# Fitting an antibody to a bacterial bAvd-like protein

Let's begin with the surface our antibody covered: a largely helical patch on a bacterial bAvd-like domain-containing protein, where aromatic side chains lay among charged ones beside a short loop. Every structure and outcome described here came from a model's prediction, and none from an experiment.

The target sequence: MLIVKKAYDFSKWLLLHTGKFPKSYRFSIAVRIENSILEFTELVAVANMRNVKRPLLEQADEVLTRLRILVRLSFDMKFISLNSYEFGSSQISELGKMLGGWIKKA

The starting antibody Fv: VH: QVQLVQSGAEVKKPGASVKVSCKASGYNFISDTIHWVRQAPGQGLEWIGYIEPVIGTPYYNQKFKNRVTMTRDTSTSTAYMELSRLRSEDTAVYYCARLEILEGGVYDFMGIWGQGTTLTVSS VL: DIQMTQSPSSLSASVGDRVTITCKASQSIYKNGINQLNWYQQKPGKAPKLLIYAASNLQSGVPSRFSGSGSGTDFTLTISPVQAEDFATYYCQQLAYKPFTFGAGTKLELK

Folding the sequences together gives this model.
Amino acid sequence: MLIVKKAYDFSKWLLLHTGKFPKSYRFSIAVRIENSILEFTELVAVANMRNVKRPLLEQADEVLTRLRILVRLSFDMKFISLNSYEFGSSQISELGKMLGGWIKKA
Amino acid sequence: QVQLVQSGAEVKKPGASVKVSCKASGYNFISDTIHWVRQAPGQGLEWIGYIEPVIGTPYYNQKFKNRVTMTRDTSTSTAYMELSRLRSEDTAVYYCARLEILEGGVYDFMGIWGQGTTLTVSS
Amino acid sequence: DIQMTQSPSSLSASVGDRVTITCKASQSIYKNGINQLNWYQQKPGKAPKLLIYAASNLQSGVPSRFSGSGSGTDFTLTISPVQAEDFATYYCQQLAYKPFTFGAGTKLELK
Repeated sequence: MLIVKKAYDFSKWLLLHTGKFPKSYRFSIAVRIENSILEFTELVAVANMRNVKRPLLEQADEVLTRLRILVRLSFDMKFISLNSYEFGSSQISELGKMLGGWIKKA
Repeated sequence: QVQLVQSGAEVKKPGASVKVSCKASGYNFISDTIHWVRQAPGQGLEWIGYIEPVIGTPYYNQKFKNRVTMTRDTSTSTAYMELSRLRSEDTAVYYCARLEILEGGVYDFMGIWGQGTTLTVSS
Repeated sequence: DIQMTQSPSSLSASVGDRVTITCKASQSIYKNGINQLNWYQQKPGKAPKLLIYAASNLQSGVPSRFSGSGSGTDFTLTISPVQAEDFATYYCQQLAYKPFTFGAGTKLELK
């Protein structure tokens, strides 16, 4: 399923970027970002396998909102470059559009 | 040693296509975007676009959007740029460059460049 | 698209001179708390070489005779003192807004 593949690929991208965060923030904001994208990926993968999908998809939407906030915070704190933030933000928006479309059909 | 090594010079006729390669070594290829820049004879530098190697998402300067395709092969650490429907004004040196991000840093810069690939488009 | 205007287009100098090259953006390139402006040196037949990033930061391995300054729209590359190996073409580039545009270049020639 396309959203699961996109989430998986984006998680690889995020892990590479959080690995570049200042050391004092790797066990706080970096870990929370990493956990958020992994949780999102798990929720959409499991929803793909379930008959009753809506509770998992709504939870995934909440997690994606948290991820957007944490990535913006990382940008505001200057842990990621402008180019990296613009790319990461665009990927989160794409995931949000795919998820929104799926929720409408569930 | 970090380096980008490009494919050799090309001579093409108008209307043809060219595919330039850029092989990376000495760093984790998927960690940074690869950008393409060209320079016509006696002219300045012109940014064409980039390929993001983890996801494989390109971004193109709108000037080239309908004629350029950027791809990569992560198994060979190689980025590619293909330019189609060639014209004489596409005669240029084509460079690849790594947009770098230092650990703990916020700066974007093109610190490592390929040697350039000369394209000549003539009848 | 952001226009990057370099001046002069060329200049002549002697070894030991102080040289100033300017770069003006058509709108502010101050973004994410950073002046998103890089300077490059290019010698004939060679790829560009990064000198300065974020307007004023010297790239590793670049001599301290190169310096960058400016903010917002107006930026300056200074070479003092000019050495024999500095005769080349210099480009600015903005990275604030895509497409990432370059200035037309400034050729520094031996007088």

Antibody residues carry H: for the heavy chain or L: for the light, numbered sequentially along each chain. Residues without a prefix belong to the target.

At the start, CDR-H2 lay against Trp13 and Phe87, while H:Asp32 and H:Glu103 formed salt bridges with Lys20 and Arg26, respectively. H:Asp108 hydrogen-bonded to Ser81 and the backbone of Asn83, and the light chain met Phe75, Leu82 and Glu86. Each round began from the best design so far, and only predicted improvements were carried forward.

## Round 1: L:Ala96Leu + L:Tyr97Lys

These CDR-L3 changes were expected to help, and both were kept. L:Leu96 only grazed Leu82 and Glu86, as alanine had, and neither residue at L:97 held a steady contact. Elsewhere, L:Asn32 gained a hydrogen bond to the Phe75 backbone, while L:Lys31 lost its salt bridge with Glu86. Any benefit was perhaps indirect, since the changed residues' own contacts did not explain it.

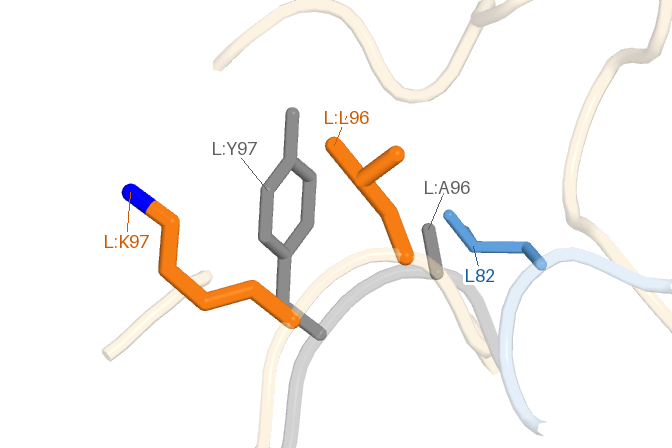
L:Ala96Leu + L:Tyr97Lys are shown with Leu82, with old side chains in gray, new ones in orange and the target in blue. The close-ups each come from a single predicted structure, whose polar contacts are dashed; only those that persist from model to model count as bonds in the text.

## Round 2: L:Leu95Tyr + L:Phe100Tyr

Two tyrosines in CDR-L3 were predicted to be tolerated, without advantage. The new hydroxyl at L:100 turned a faint contact with Asn83 into a hydrogen bond, while L:Tyr95 merely brushed Leu82. H:Asp108 gained a bond to the Leu82 backbone, but H:Gly104 lost its backbone bond with Lys20, possibly offsetting the gains.

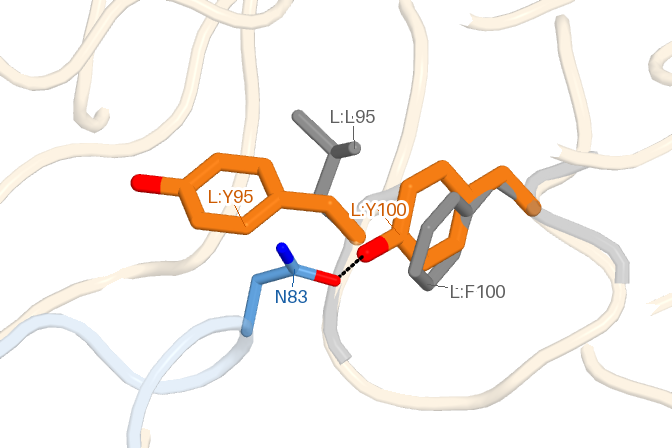
L:Leu95Tyr + L:Phe100Tyr are shown with the target's Asn83.

## Round 3: H:Glu103Gln + L:Leu96His

This pair left predicted binding about the same. Removing the charge at H:103, in CDR-H3, gave up the Arg26 salt bridge and the packing against Lys20. H:Asp32 and H:Gly104 lost their bonds to Lys20 too, while L:His96 stayed as peripheral as leucine. Notice how little those losses seemed to cost, perhaps because water competes well for exposed charges.

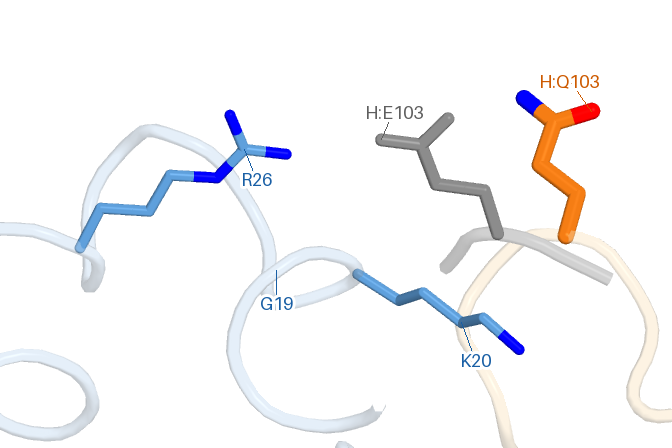
H:Glu103Gln appears with Gly19, Lys20 and Arg26.

## Round 4: H:Ile101Glu + L:Asn32Asp

With these two acids, the antibody was predicted to bind worse. In CDR-H3, H:Glu101 replaced isoleucine's glancing contacts with packing against Ser81 and hydrogen bonds to its backbone and to Ser84. In CDR-L1, L:Asp32 traded the bond to the Phe75 backbone for a backbone bond with Lys78, and L:Gln36 slipped off Leu82. Aspartate lacks asparagine's side-chain donor, and stripping water from a carboxylate is costly; either could have outweighed the new bonds.

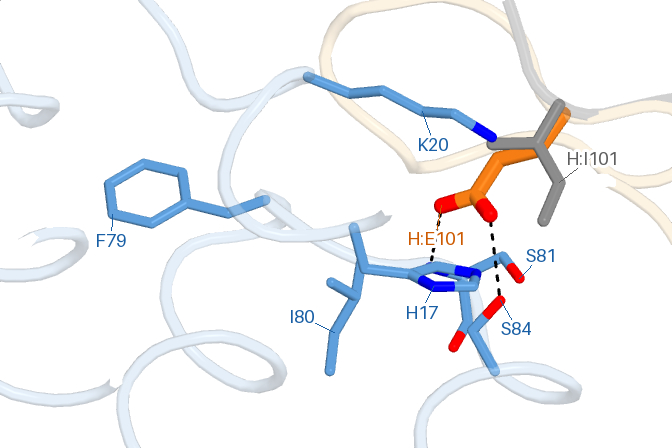
H:Ile101Glu is shown among His17, Lys20, Phe79, Ile80, Ser81 and Ser84.

## Round 5: H:Thr57Val + H:Ile101Val + L:Phe100Tyr

Together, these made a better predicted binder, which became the best design so far. H:Val57, in CDR-H2, kept threonine's contact with Phe87 but offered the ring a wholly nonpolar partner. The shorter H:Val101 settled against Ser81, which isoleucine had only skimmed, and L:Tyr100 again hydrogen-bonded to Asn83. Each was a plausible contributor, though that same tyrosine had brought no net gain in different company.

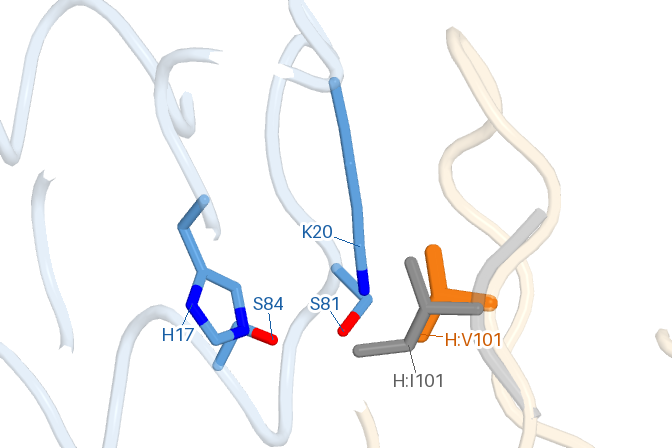
H:Ile101Val is drawn with His17, Lys20, Ser81 and Ser84.

## Round 6: H:Ser31Trp + H:Gly104Gln + H:Val106Asn

This combination was computed to be unfavorable. H:Trp31, in CDR-H1, leaned on Leu16, and H:Asn106 retained valine's contact with Lys78, but both H:31 and H:104 lost their backbone bonds with Lys20. Although H:Gly105 gained a backbone bond with Ser81, H:Val101 stopped packing there, and the Lys20 and Arg26 salt bridges disappeared. Replacing a flexible glycine may have reshaped CDR-H3, but that change was never tested alone.

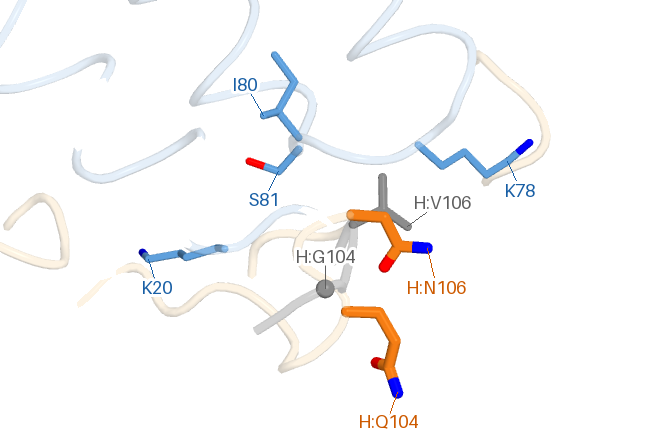
H:Gly104Gln + H:Val106Asn appear with Lys20, Lys78, Ile80 and Ser81.

## Round 7: H:Asn28Thr + H:Val57Thr + H:Val101Ile + L:Lys31Arg

The computed effect here was neutral, so both valines stayed. L:Arg31, in CDR-L1, kept lysine's packing against Phe75 and Leu82 and added a salt bridge with Glu86. On the other side of the ledger, H:Ile101 gave up Ser81 and H:Thr28 lost a marginal contact with Leu16, while H:Thr57 still met Phe87. Gains and losses may have cancelled.

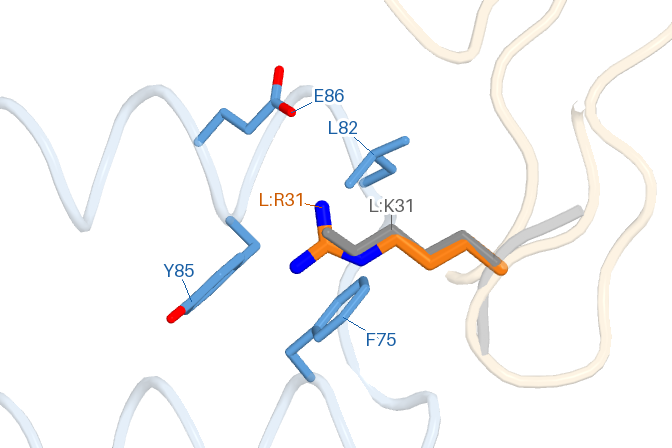
L:Lys31Arg is shown with Phe75, Leu82, Tyr85 and Glu86.

## Round 8: L:Gly33Ser + L:Gln36Tyr

These CDR-L1 changes were predicted to be tolerated, but were not kept. L:Tyr36 rested against Leu82 as glutamine had, and L:Ser33, like glycine, hardly reached Lys78. L:Asn32 gained a backbone hydrogen bond with Lys78, while the heavy chain lost its packing against Leu16 and its salt bridges with Lys20 and Arg26.

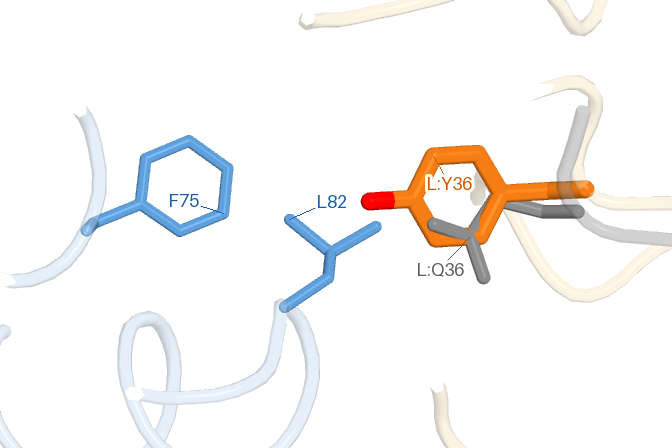
L:Gln36Tyr is drawn with Phe75 and Leu82.

## Round 9: H:Ser31Asp + H:Val57Ile

This pair was expected neither to help nor to hurt. H:Asp31 kept the backbone bond to Lys20 and added a salt bridge, but neighboring H:Asp32 lost its own, so the lysine effectively changed partners. The Arg26 bridge and Leu16 packing also went. H:Ile57 met Phe87 just as valine had, with no evident reward for its extra carbon.

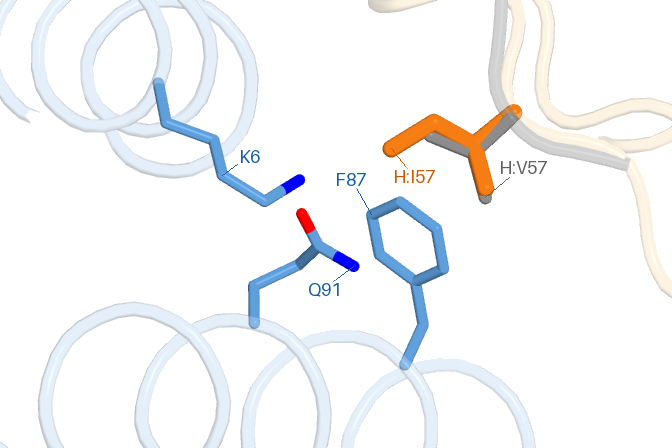
H:Val57Ile appears with Lys6, Phe87 and Gln91.

## Round 10: L:Ile29Val + L:Gly33Ser + L:Ile34Tyr + L:Gln36Tyr

With this version of CDR-L1, the antibody was predicted to bind better, and all four changes were carried forward. L:Ser33 now hydrogen-bonded to Lys78, and L:Tyr36 lay against Leu82. H:Val106 spread onto Ile80 and Ser81, and H:Thr33 bonded to Asn83, although the H:Ser31 bond to Lys20 and the Lys20 and Arg26 salt bridges were lost.

Recall that the changes at L:33 and L:36 had been neutral as a pair. The difference lay at L:29 and L:34, which had no steady target contact before or after. One or both may have helped position the loop.

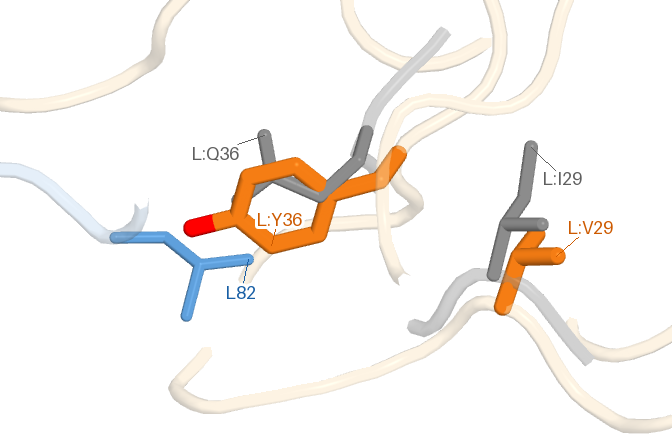
L:Ile29Val + L:Gln36Tyr are shown with Leu82.

## Round 11: H:His35Pro + H:Glu52Leu

These changes were predicted to be severely damaging. H:Leu52, in CDR-H2, kept Phe87 but lost glutamate's packing against Trp13, so a greasier side chain did not ensure a better fit to the aromatics. H:Pro35 lost histidine's slight contact with Asn83. H:Tyr50 picked up Asn83, but H:Thr33 let go of it, and H:Asp108 lost its bond to the Leu82 backbone. Proline, lacking a backbone NH, may have disturbed the base of CDR-H1.

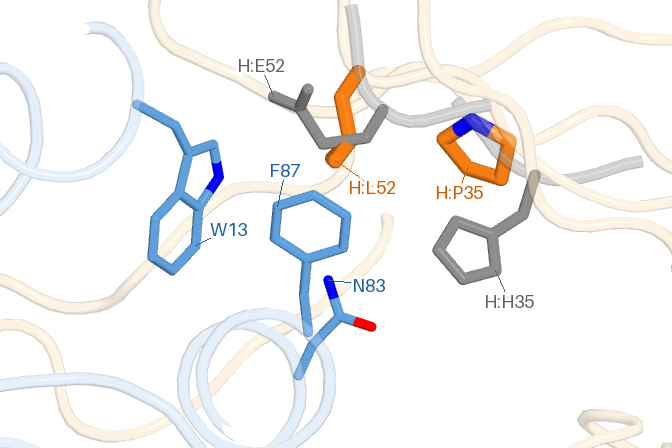
H:His35Pro + H:Glu52Leu are drawn with Trp13, Asn83 and Phe87.

## Round 12: H:Glu52His + H:Ile55Leu

The result of this CDR-H2 pair was a far poorer predicted binder. Locally, you would hardly have guessed it: H:His52 kept both aromatic contacts and hydrogen-bonded to Trp13, while H:Leu55 added Trp13 to its partners. Elsewhere, however, H:Val54 left Lys12, and both H:Thr33 and L:Lys98 lost hydrogen bonds to Asn83. Those losses may have mattered more than the local gains.

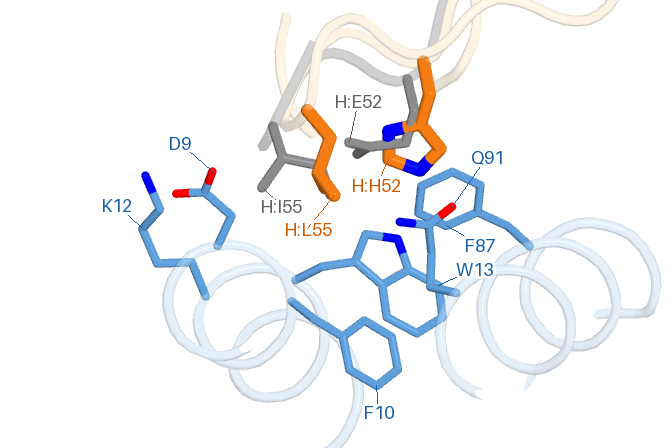
H:Glu52His + H:Ile55Leu appear among Asp9, Phe10, Lys12, Trp13, Phe87 and Gln91.

## Round 13: H:Val57Glu + H:Asp108Glu + L:Ser33Thr + L:Tyr36Phe

This set was expected to hurt. H:Glu57 kept Phe87 and gained a salt bridge with Lys6 and a hydrogen bond to Gln91, but came near the like-charged Glu94. In CDR-H3, the longer H:Glu108 lost aspartate's bond to the Leu82 backbone, and H:Thr33 released Asn83. L:Thr33 and L:Phe36 retained their partners, Lys78 and Leu82, making repulsion or the lost bonds the likelier explanations.

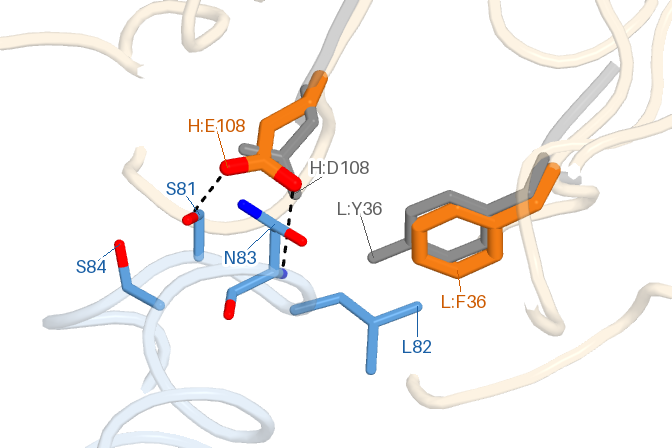
H:Asp108Glu + L:Tyr36Phe are shown with Ser81, Leu82, Asn83 and Ser84.

## Round 14: H:Ser31Arg + H:Val101Ile + H:Asp108Glu + L:Lys98Asn

This variant was predicted to bind far worse. H:Arg31 placed a positive charge near Lys20, H:Ile101 lost Ser81, and H:Glu108 again missed the Leu82 backbone. In CDR-L3, the short, neutral L:Asn98 kept neither lysine's salt bridge with Glu86 nor its hydrogen bond to Asn83. With so much disturbed, no single change could take the blame.

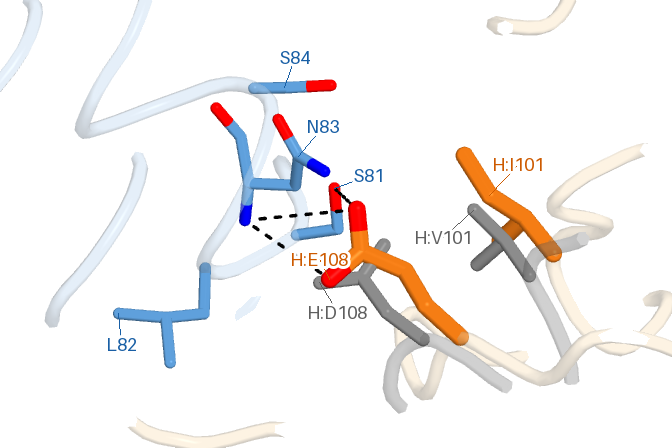
H:Val101Ile + H:Asp108Glu are drawn with Ser81, Leu82, Asn83 and Ser84.

## Round 15: H:Ile55Phe + L:Lys98Tyr

These two aromatics were computed to be unfavorable. H:Phe55 reached beyond Asp9 and Phe87 to Lys6, Phe10, Trp13 and Gln91. L:Tyr98 preserved the hydrogen bond to Asn83 but could not form the Glu86 salt bridge, and H:Thr33 lost Asn83. Broader packing apparently failed to make up for the missing polar interactions.

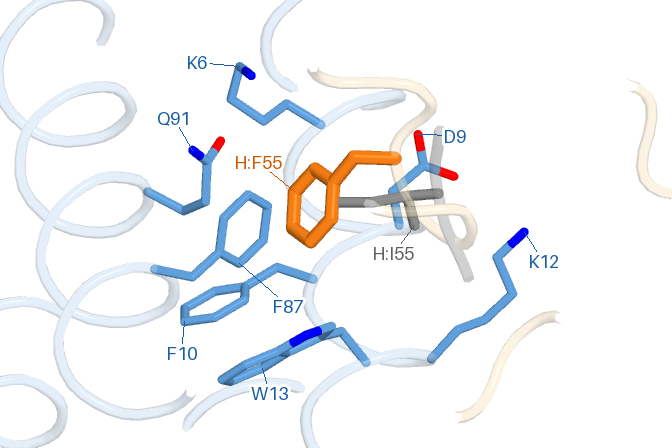
H:Ile55Phe appears among Lys6, Asp9, Phe10, Lys12, Trp13, Phe87 and Gln91.

## Round 16: H:Ser31Asp + H:Asp108Leu + L:Lys98Gln

This trio was expected to hurt badly. H:Leu108 still lay against Ser81 and Asn83, but its hydrocarbon side chain supplied none of aspartate's hydrogen bonds. L:Gln98 only brushed Asn83 and Glu86, and H:Val106 and L:Ser33 lost contacts with the target's loop. A salt bridge from H:Asp31 to Lys20 and new H:Tyr59 contacts with Phe87, Ser90 and Gln91 evidently did not compensate.

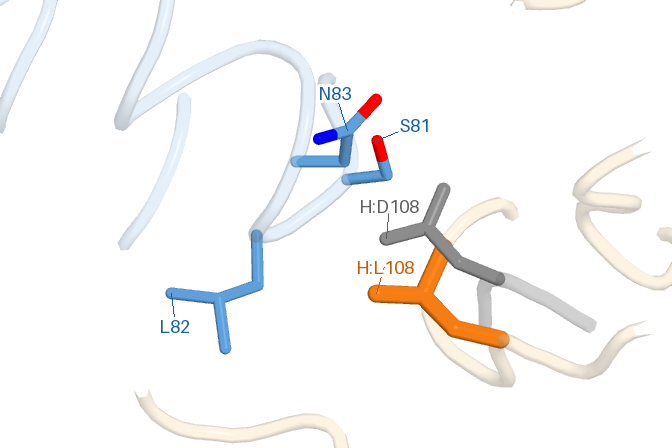
H:Asp108Leu is shown with Ser81, Leu82 and Asn83.

## Round 17: H:Ile30Asn + H:Ile55Leu + H:Leu99Asp + L:Leu96Phe

These changes gave a poorer predicted binder. H:Asn30 and L:Phe96 remained at the margins, while H:Leu55 added Phe10, Trp13 and Gln91 to its contacts. In CDR-H3, H:Asp99 exchanged packing against Asn83 for a hydrogen bond, but H:Thr33 lost its own bond there, and H:Val101 and H:Val106 came away from Ser81. The added charge may have unsettled that closely fitted region.

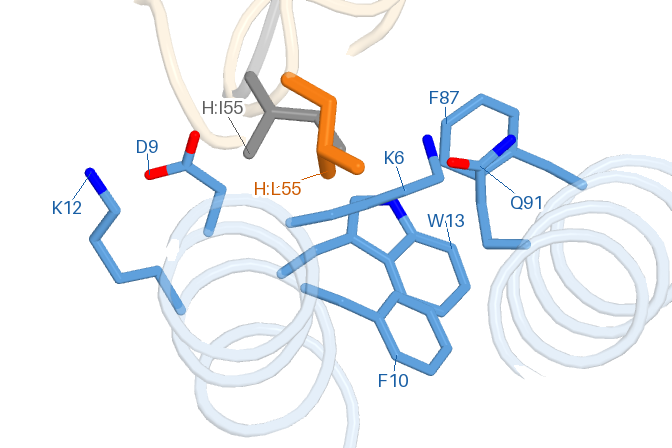
H:Ile55Leu is drawn among Lys6, Asp9, Phe10, Lys12, Trp13, Phe87 and Gln91.

## The final design and the target's preferences

The best design overall came from round 10 and included the changes from rounds 1 and 5. It was predicted to bind far better than the starting antibody, with a confidently modelled interface.

Its sequence: VH: QVQLVQSGAEVKKPGASVKVSCKASGYNFISDTIHWVRQAPGQGLEWIGYIEPVIGVPYYNQKFKNRVTMTRDTSTSTAYMELSRLRSEDTAVYYCARLEVLEGGVYDFMGIWGQGTTLTVSS VL: DIQMTQSPSSLSASVGDRVTITCKASQSVYKNSYNYLNWYQQKPGKAPKLLIYAASNLQSGVPSRFSGSGSGTDFTLTISPVQAEDFATYYCQQLLKKPYTFGAGTKLELK

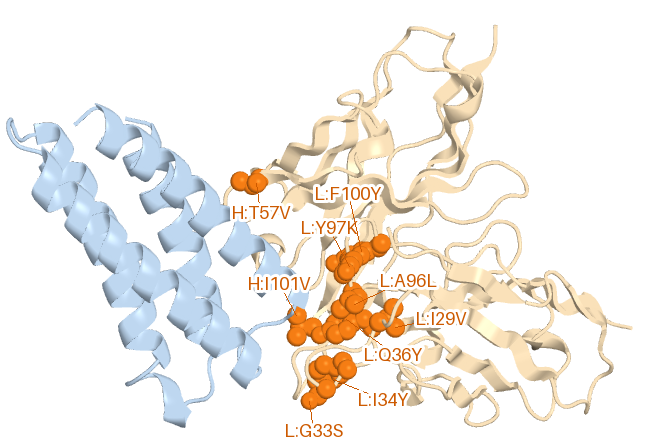
The whole final complex is shown with the target in pale blue, the antibody in pale orange and side chains that differ from the start as orange spheres.

So what did the predictions favor? Above all, they pointed to a precise polar fit from Ser81 to Glu86. A short acid at H:108 bonded to Ser81 and the Leu82 and Asn83 backbone, while a long, positive lysine at L:98 reached Asn83 and Glu86. Hydroxyl-bearing H:Thr33 and L:Tyr100 also met Asn83, with aliphatic H:Leu99, H:Val101 and H:Val106 packed nearby.

On one flank, the favored design covered Trp13 and Phe87 with H:Tyr50, H:Glu52 and branched nonpolar residues at H:54, H:55 and H:57. On the other, small polar L:Asn32 and L:Ser33 bonded to the Phe75 backbone and Lys78, while L:Tyr36 covered Leu82. The salt bridges to Lys20 and Arg26 appeared dispensable.

Because changes came in groups, the warnings remained inferences. Still, every variant that replaced H:Glu52, H:Ile55, H:Asp108 or L:Lys98 was predicted to bind worse, as were those with proline at H:35 or an acid at H:99 or H:101. The predictions favored keeping like charges apart, and preserving the network around Asn83 over adding contacts elsewhere.